# Designing a minibinder against an Hsp90 ATPase activator homologue domain

The target was the Activator of Hsp90 ATPase homologue 1/2-like C-terminal domain-containing protein from Acidimicrobiales.

Target sequence: MSTFPSTPTGRVVTTGAGARLVIERTFKASIEDVWASLTEPDRLARWYGTLVGAARPGETVMVTMTAEEDAVAEPARILACDPPHRFVVEVGVQDPPWHLSVDLVETEGVTTMTFVQTLTDDVDVSDVGPGWEFYADRLTAALSGGVMPDWDADGYLDELSPHYARQRP

Starting binder sequence: SAEEYREILKKIYKEEGFTAKDIRILLRALLEIMKEYPGDSDEEIMERLQKKLEENGVPFDKENFDIEELRALAKMLSQ

Predicted complex (target, then binder):
């Protein structure tokens, strides 16, 4: 069993096109099992929240991050979906919405997930990074049947914010 | 539809100058009002919403909002 928070894997990658938050995680699980956890409403409910709607390219679904205290349903527009390898979404009530992508690759029973968020100037990666590390740890717990992390008790913000603050673009 | 929901939020964000925080306050207030007062008229809903947003520092002008759009948002929120 791992302790929380996991050692952060996220990094900020800056190019001429802008900055991106990149988080890489591995799971001792098949690509199909990880994909199901990322895309099926009953699986998402274990770690992420609710999803309502048909998740097809060009469609917009409603997602609610139920671990968040004051969560409201937010739109997520599906830009790409190539099961079981990749999806791209634009999510949130803000404009422009957050642009997120996930890529999965399996090798010898271990699935590597690469999560990417395009960063805009209004996003503080020292807040967002710890948040995504928290949800990645929740995903790990859901896949393994382990104990879920607690945002406050496990100190996600205080423990992980310095890692991301050093990488602000 | 979820796309209609997205388009209404986009309109509010751009035309009313609401921040993302303001929009979340609006959506939460709307959901709570519709749940607590399911028999309210359109006018009563708008009055409650205006009071609640003013209490939270959000500049809400009920003349700039379409109650049918707000009801559509509430319907999607309760799913």
């Amino acid at each position: 069993m791992s302790t929380f928070p996991s050692t952060p894997t996220g990094r900020v990658v800056t190019t001429g096109a802008g900055a991106r938050l990149v988080i890489e995680r591995t799971f001792k699980a098949s690509i199909e099992d990880v994909w199901a956890s990322l895309t099926e409403p009953d699986r998402l409910a274990r770690w992420y929240g609710t999803l309502v709607g048909a998740a097809r390219p060009g469609e917009t679904v409603m997602v609610t991050m139920t671990a968040e205290e004051d969560a409201v349903a937010e739109p997520a527009r599906i830009l790409a979906c190539d099961p079981p390898h990749r999806f791209v979404v634009e999510v949130g009530v803000q404009d422009p919405p957050w642009h997120l992508s996930v890529d999965l690759v399996e090798t010898e029973g271990v699935t590597t997930m690469t999560f990417v968020q395009t960063l805009t100037d209004d996003v503080d990666v020292s807040d967002v990074g710890p948040g995504w590390e928290f949800y990645a740890d929740r995903l790990t717990a859901a896949l393994s049947g382990g104990v879920m992390p607690d945002w406050d008790a496990d100190g996600y913000l205080d423990e992980l914010s310095p890692h991301y603050a050093r990488q602000r673009p | 539809s979820a796309e209609e929901y997205r388009e209404i939020l986009k309109k509010i964000y751009k035309e009313e100058g609401f921040t993302a925080k303001d929009i979340r306050i609006l959506l939460r207030a709307l959901l709570e009002i519709m749940k607590e007062y399911p028999g309210d008229s359109d006018e009563e809903i708008m009055e409650r919403l205006q009071k609640k947003l003013e209490e939270n520092g959000v500049p809400f002008d009920k003349e700039n909002f379409d109650i049918e759009e707000l009801r559509a948002l509430a319907k999607m929120l309760s799913q």

All structures and binding outcomes here were computed, and none was measured.

## Trial 1: L27F

What happened to predicted binding with L27F was that it fell sharply. Leu27, in the binder's second helix, had rested against Val72 in a target loop, but the variant could not be placed confidently on the target. Phenylalanine is also hydrophobic, so its larger, rigid ring may have been the difficulty. The starting design remained the reference, the best so far.

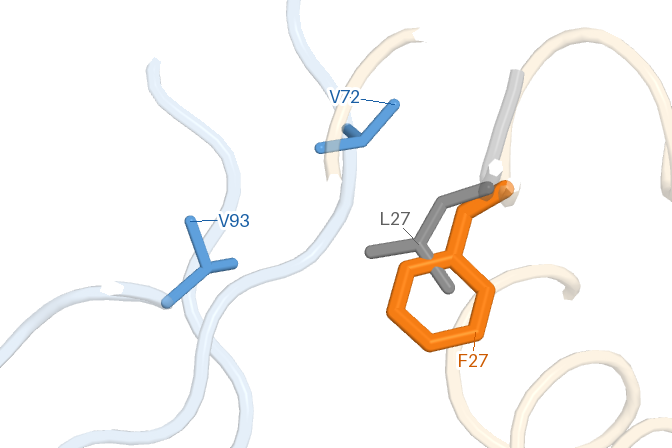
L27F near target Val72 and Val93, with the old side chain gray, the new one orange and target residues blue. Each close-up shows one of several predicted models, with close polar atoms joined by dashes; a bond that most other predictions lack is treated as absent in the text.

## Trial 2: R24Y

Carrying R24Y, the design was predicted to bind more weakly than the reference. Arg24, also in helix 2, had formed a salt bridge with target Glu74, packed against Val93 and hydrogen-bonded to Gln94. No reliable binding position emerged with tyrosine, perhaps because it lacks the positive charge to pair with Glu74. The change was dropped.

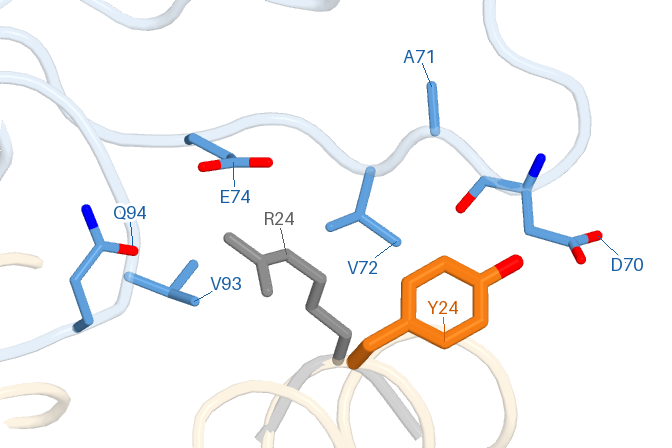
R24Y near target Glu74, Val93 and Gln94.

## Trial 3: E4I/I23Q/E63K

The computed call for E4I/I23Q/E63K was that binding was far down. Binder Glu4 and Glu63 had made no lasting target contact, whereas Ile23 had lain against target Val93. The variant's placement was uncertain. A polar amide beside a valine was a plausible cause, but the loss of negative charge could also have mattered. None of the changes was kept.

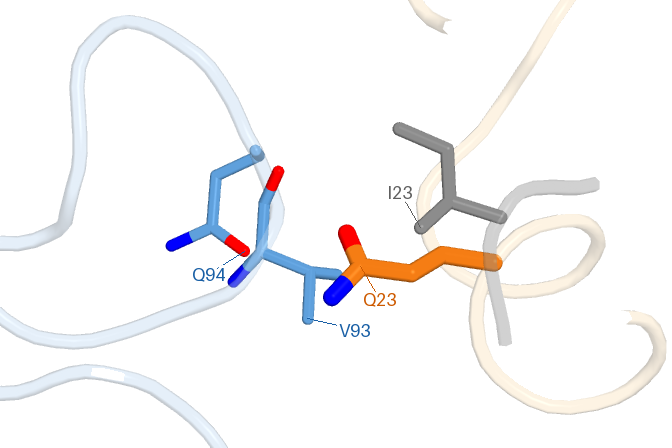
I23Q near target Val93 and Gln94.

## Trial 4: Y13R/L27W/L77I

With Y13R/L27W/L77I, predicted binding went down. In the binder, Tyr13 of helix 1 had packed against target Gln94 and Asp95, Leu27 had met Val72, and Leu77 of helix 4 had only grazed Val72 and Ala73. No dependable complex was modelled. Either losing the tyrosine ring or adding bulk at position 27 could have contributed, and the reference stood.

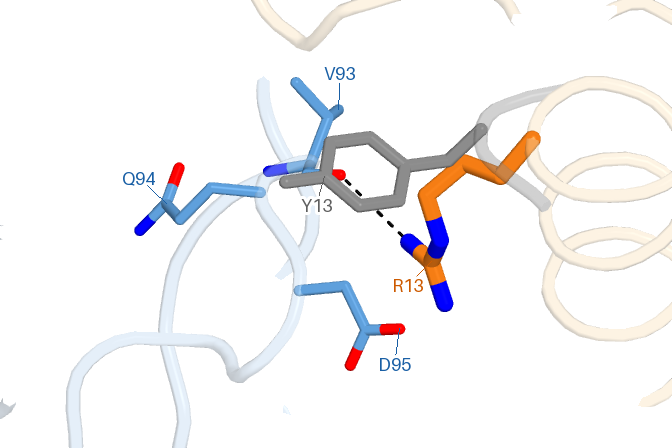
Y13R near target Val93, Gln94 and Asp95.

## Trial 5: E3Q/R6L/L27D

The binder carrying E3Q/R6L/L27D was expected to be much weaker than the reference. Its Glu3 had hydrogen-bonded to target Thr60 and paired with Arg77. Its Arg6 had packed against target Pro75 and paired with Glu90, despite lying near the positive Arg77.

The changes removed both binder charges and put a carboxylate where leucine had met target Val72. With no convincing pose, their effects could not be separated, and all were discarded.

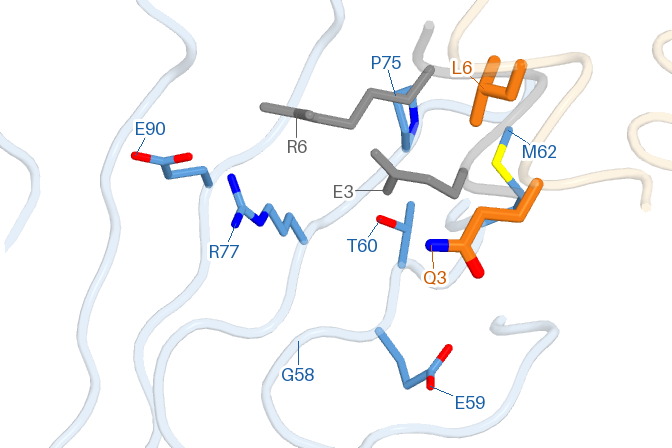
R6L and E3Q near target Thr60, Pro75, Arg77 and Glu90.

## Trial 6: R6E/R24E/L77D

For R6E/R24E/L77D, the prediction was that binding was down. Binder Arg6 and Arg24 had paired with target Glu90 and Glu74, respectively, so the reversals could have turned attraction into repulsion. Asp77 added further negative charge where the binder had brushed target Val72 and Ala73. The binding position was unresolved, leaving this explanation tentative, and the variant was set aside.

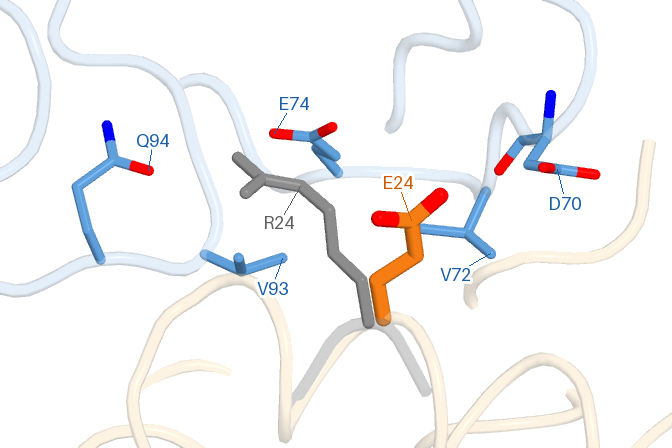
R24E near target Asp70, Glu74, Val93 and Gln94.

## Trial 7: A20I

What A20I did to predicted binding was to raise it greatly. Ile20, in helix 2, packed against target Gln94 as alanine had, but offered more nonpolar surface.

Contacts also shifted elsewhere. Binder Tyr5 gained packing against target Ala73, and binder Lys10 and Tyr13 against Val93. Packing was lost between binder Leu9 and Pro75, Tyr13 and Asp95, and Ile23 and Val93. The larger side chain may have seated the helices better around the target's Val93–Gln94 loop. This variant became the reference.

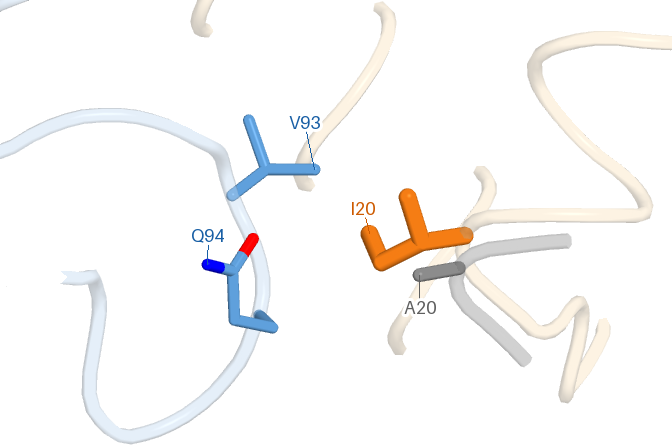
A20I near target Val93 and Gln94.

## Trial 8: E3Q

Carrying E3Q alone, the design was probably a weaker binder than the reference, according to the prediction. Gln3 preserved the hydrogen bond to target Thr60, so the contacts did not explain the loss. Glutamine has nearly the shape of glutamate without its charge, which suggested that attraction to the target's Arg77 helped even without a steady salt bridge. Glu3 was retained.

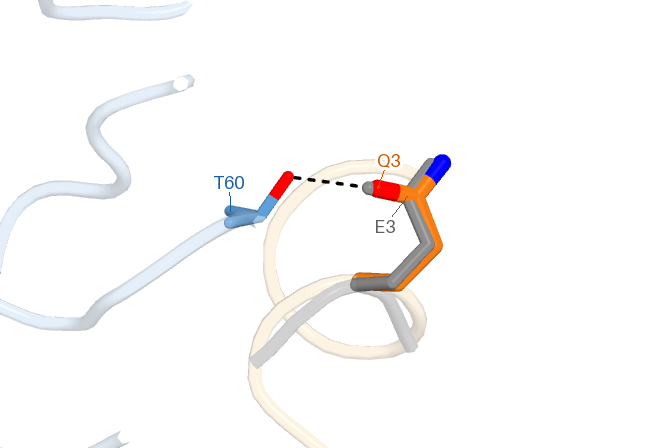
E3Q beside target Thr60.

## Trial 9: R6Y

The computed call for R6Y was that binding was about flat. In the reference, binder Arg6 packed against target Thr60, Pro75 and Arg77, bringing like charges together. Tyrosine removed that repulsion and exchanged Thr60 for Val93, while binder Lys10 gained a hydrogen bond to the Val93 backbone and a salt bridge with Asp95. These new contacts brought no clear net benefit, and Arg6 stayed.

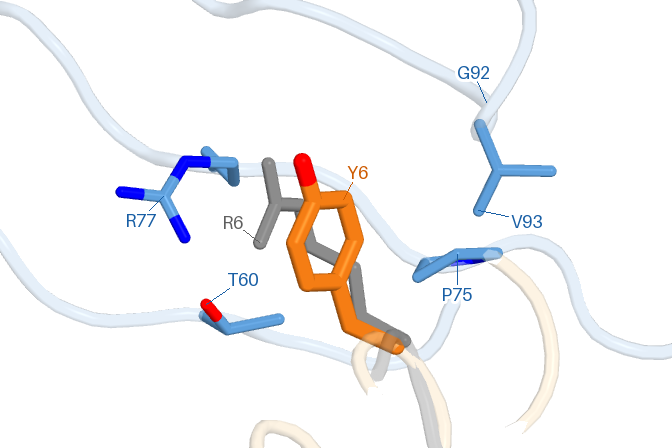
R6Y near target Thr60, Pro75, Arg77 and Val93.

## Trial 10: A2W/I23Y/L77F

With A2W/I23Y/L77F, predicted binding dropped steeply. Binder Ala2 had sat against the target strand bearing Thr60, Val61 and Met62, while binder Ile23 and Leu77 had only skimmed Val93 and Ala73, respectively. The variant had no trustworthy pose. The aromatic rings may have crowded the interface, although no single change could be blamed, and none was adopted.

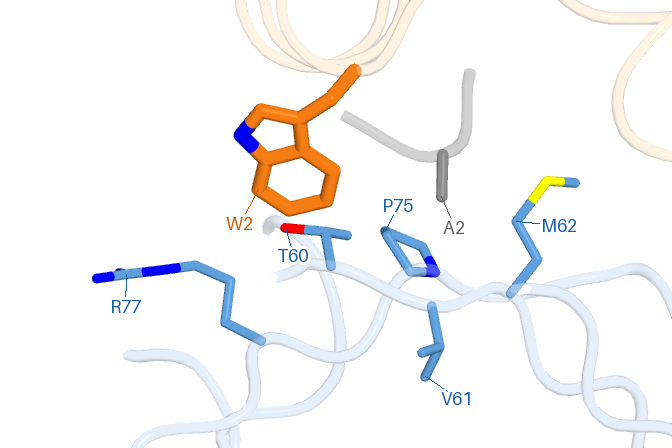
A2W near target Thr60, Val61 and Met62.

## Trial 11: A2P/K14E/I20A

The design carrying A2P/K14E/I20A was predicted to be a far weaker binder than the reference. Binder Pro2 kept contact with target Thr60 and Met62 but lost Val61. Glu14 replaced a lysine that had no steady partner and brought negative charge near target Asp95.

Ala20 still met target Gln94, and some starting contacts returned, including binder Ile23 against Val93, while binder Arg6 left Thr60 and Arg77. Undoing A20I probably accounted for part of the loss, and repulsion from Asp95 may have added to it. The reference was unchanged.

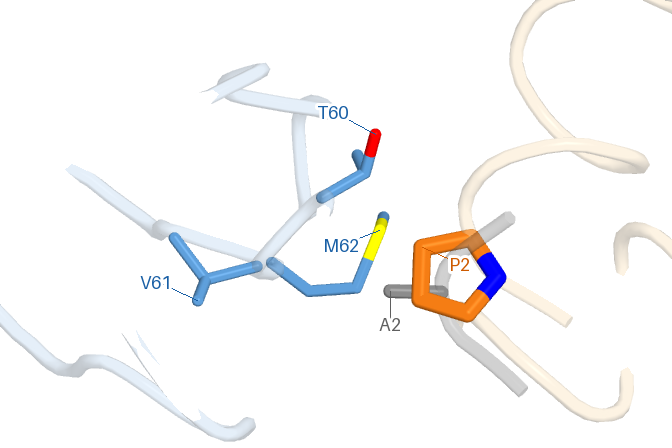
A2P beside target Thr60, Val61 and Met62.

## Trial 12: E3F/L9T/Y13H

For E3F/L9T/Y13H, the modelled verdict was that binding was far down. All of these changes lay in binder helix 1. Glu3 had hydrogen-bonded to target Thr60, Leu9 had packed against Val93, and Tyr13 had covered Val93 and Gln94 while hydrogen-bonding to the Asp95 backbone. No clear binding position was found. Losing the acid and shrinking the side chains around Val93 were both plausible causes, and the set was rejected.

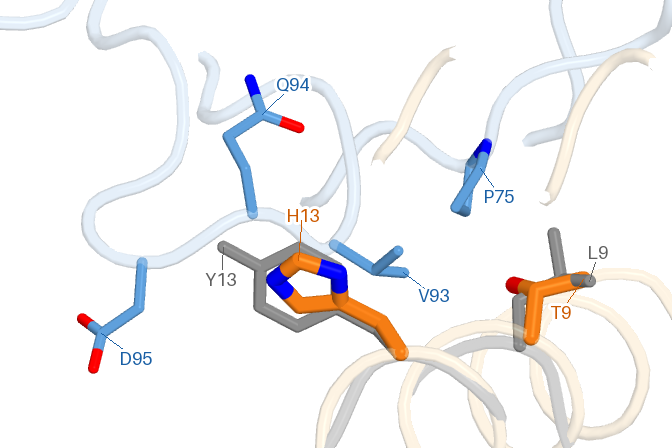
Y13H and L9T near target Pro75, Val93, Gln94 and Asp95.

## Trial 13: E3K

What happened to computed binding with E3K was that it went down. Binder Lys3 hardly reached target Thr60, the glutamate's hydrogen bond disappeared, and binder Arg6 stopped packing against target Arg77. Together with E3Q, this suggested a preference for negative charge at position 3, so the glutamate stayed.

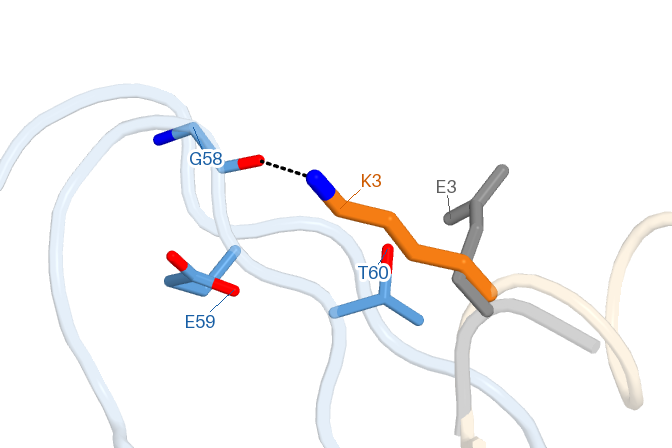
E3K near target Gly58, Glu59 and Thr60.

## Trial 14: K14R/E16V/A74G

Carrying K14R/E16V/A74G, the design was expected to bind more strongly than the reference. Binder Arg14 formed a salt bridge with target Asp95, where lysine had made no steady contact. Arginine's long reach and broad guanidinium group suit a carboxylate partner.

Binder positions 16 and 74 had no lasting target contact before or after. The salt bridge was thus the likeliest explanation, though it was not tested alone. All three changes entered the reference.

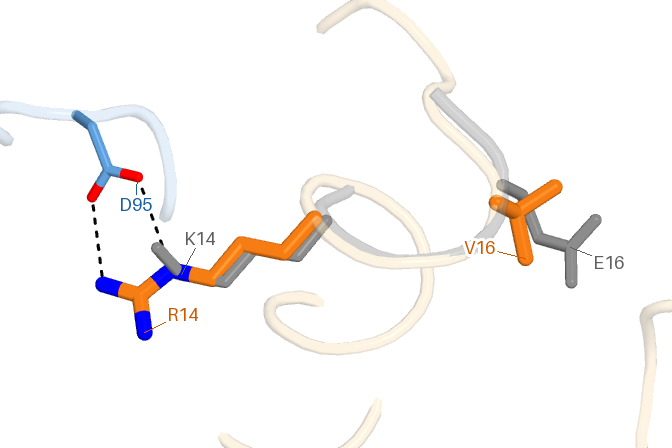
K14R and E16V, shown with target Asp95.

## Trial 15: L9M/I23T/R28Q

The predicted call for L9M/I23T/R28Q was that binding was sharply down. Binder Leu9 had packed against target Val93, Ile23 had lightly touched it, and Arg28 had lain against Asp70 and Val72. The variant could not be positioned with confidence. Altered packing around Val93 or the loss of positive charge near Asp70 might have been responsible, and the changes were abandoned.

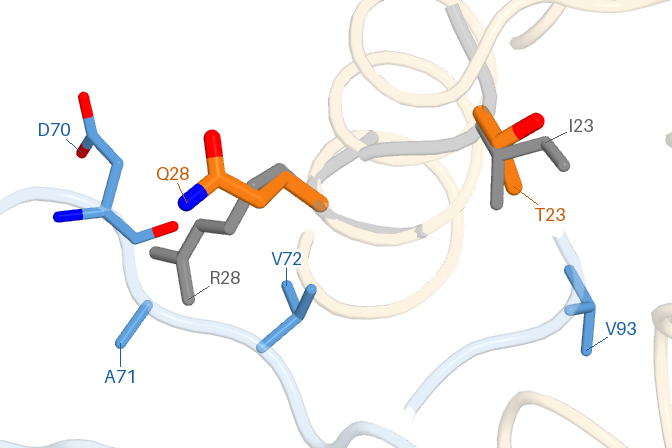
R28Q and I23T near target Asp70, Val72 and Val93.

## Trial 16: A2P/L31K/L77N

With A2P/L31K/L77N, predicted binding went up. Binder Pro2 kept alanine's contacts with target Thr60, Val61 and Met62 and added Val52. Binder Lys31 hydrogen-bonded to the target Ala71 backbone, where leucine had had no steady partner. Binder Asn77 turned a glancing contact into packing against target Val72 and a hydrogen bond to the Ala73 backbone. Binder Leu9 also regained target Pro75.

Polar side chains seemed to suit the exposed backbone of the target's Ala71–Ala73 loop. Credit could not be divided, particularly as A2P had also appeared in trial 11. The whole set joined the reference.

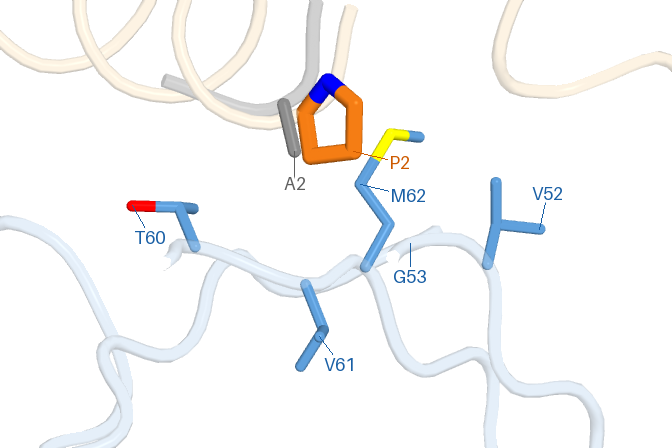
A2P near target Val52, Thr60, Val61 and Met62.

## Trial 17: E3Q

Carrying E3Q, this design too was predicted to bind more weakly than the reference. Binder Gln3 again kept the hydrogen bond to target Thr60. The repeated loss on a different background supported the inference that the charge mattered, and Glu3 was kept.

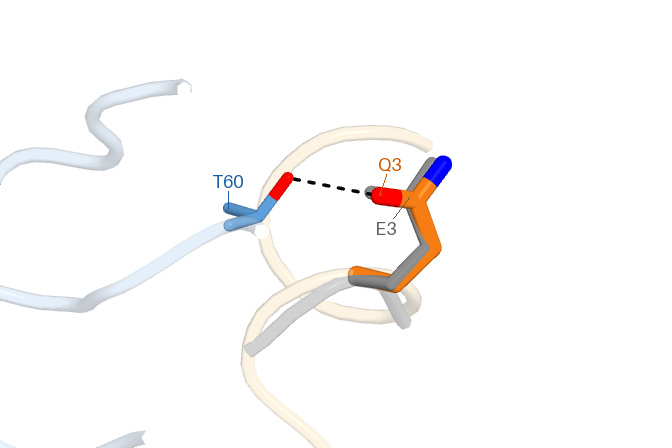
E3Q next to target Thr60.

## The best design

The best design came from trial 16 and carried A2P/K14R/E16V/A20I/L31K/A74G/L77N. It had a confidently modelled interface and was predicted to bind far better than the starting design.

Final binder sequence: SPEEYREILKKIYREVGFTIKDIRILLRALKEIMKEYPGDSDEEIMERLQKKLEENGVPFDKENFDIEELRALGKMNSQ

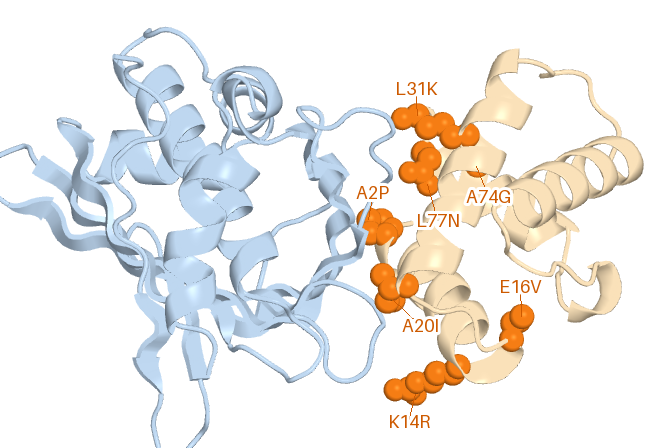
The whole final complex, with the target pale blue, the binder pale orange and side chains that differ from the start as orange spheres.

## What the predictions favored

Along the target's strands, the predictions favored a compact residue at binder position 2 and glutamate at position 3, beside target Thr60. Binder Tyr5 and Met76 covered target Met62, although neither was varied. Position 6 accepted either arginine or tyrosine against target Pro75 and Arg77.

Around the target's Val93–Asp95 loop, the clearest single gain came from isoleucine at binder position 20, with Leu9, Lys10 and Tyr13 supplying further packing. Positive side chains suited the target's acids, with binder Arg24 facing Glu74 and, less certainly, Arg14 facing Asp95. At the target's Ala71–Ala73 loop, the favored design set Leu27 against Val72 and offered backbone hydrogen bonds from Lys31 and Asn77, whose benefit was seen only in combination.

The changes most clearly disfavored were neutralizing or reversing binder Glu3, replacing Arg24 with tyrosine and enlarging Leu27 to phenylalanine. Combined changes also cautioned against acids facing target Glu74 or Asp95, a bulky ring at binder position 2, and smaller or more polar side chains around target Val93.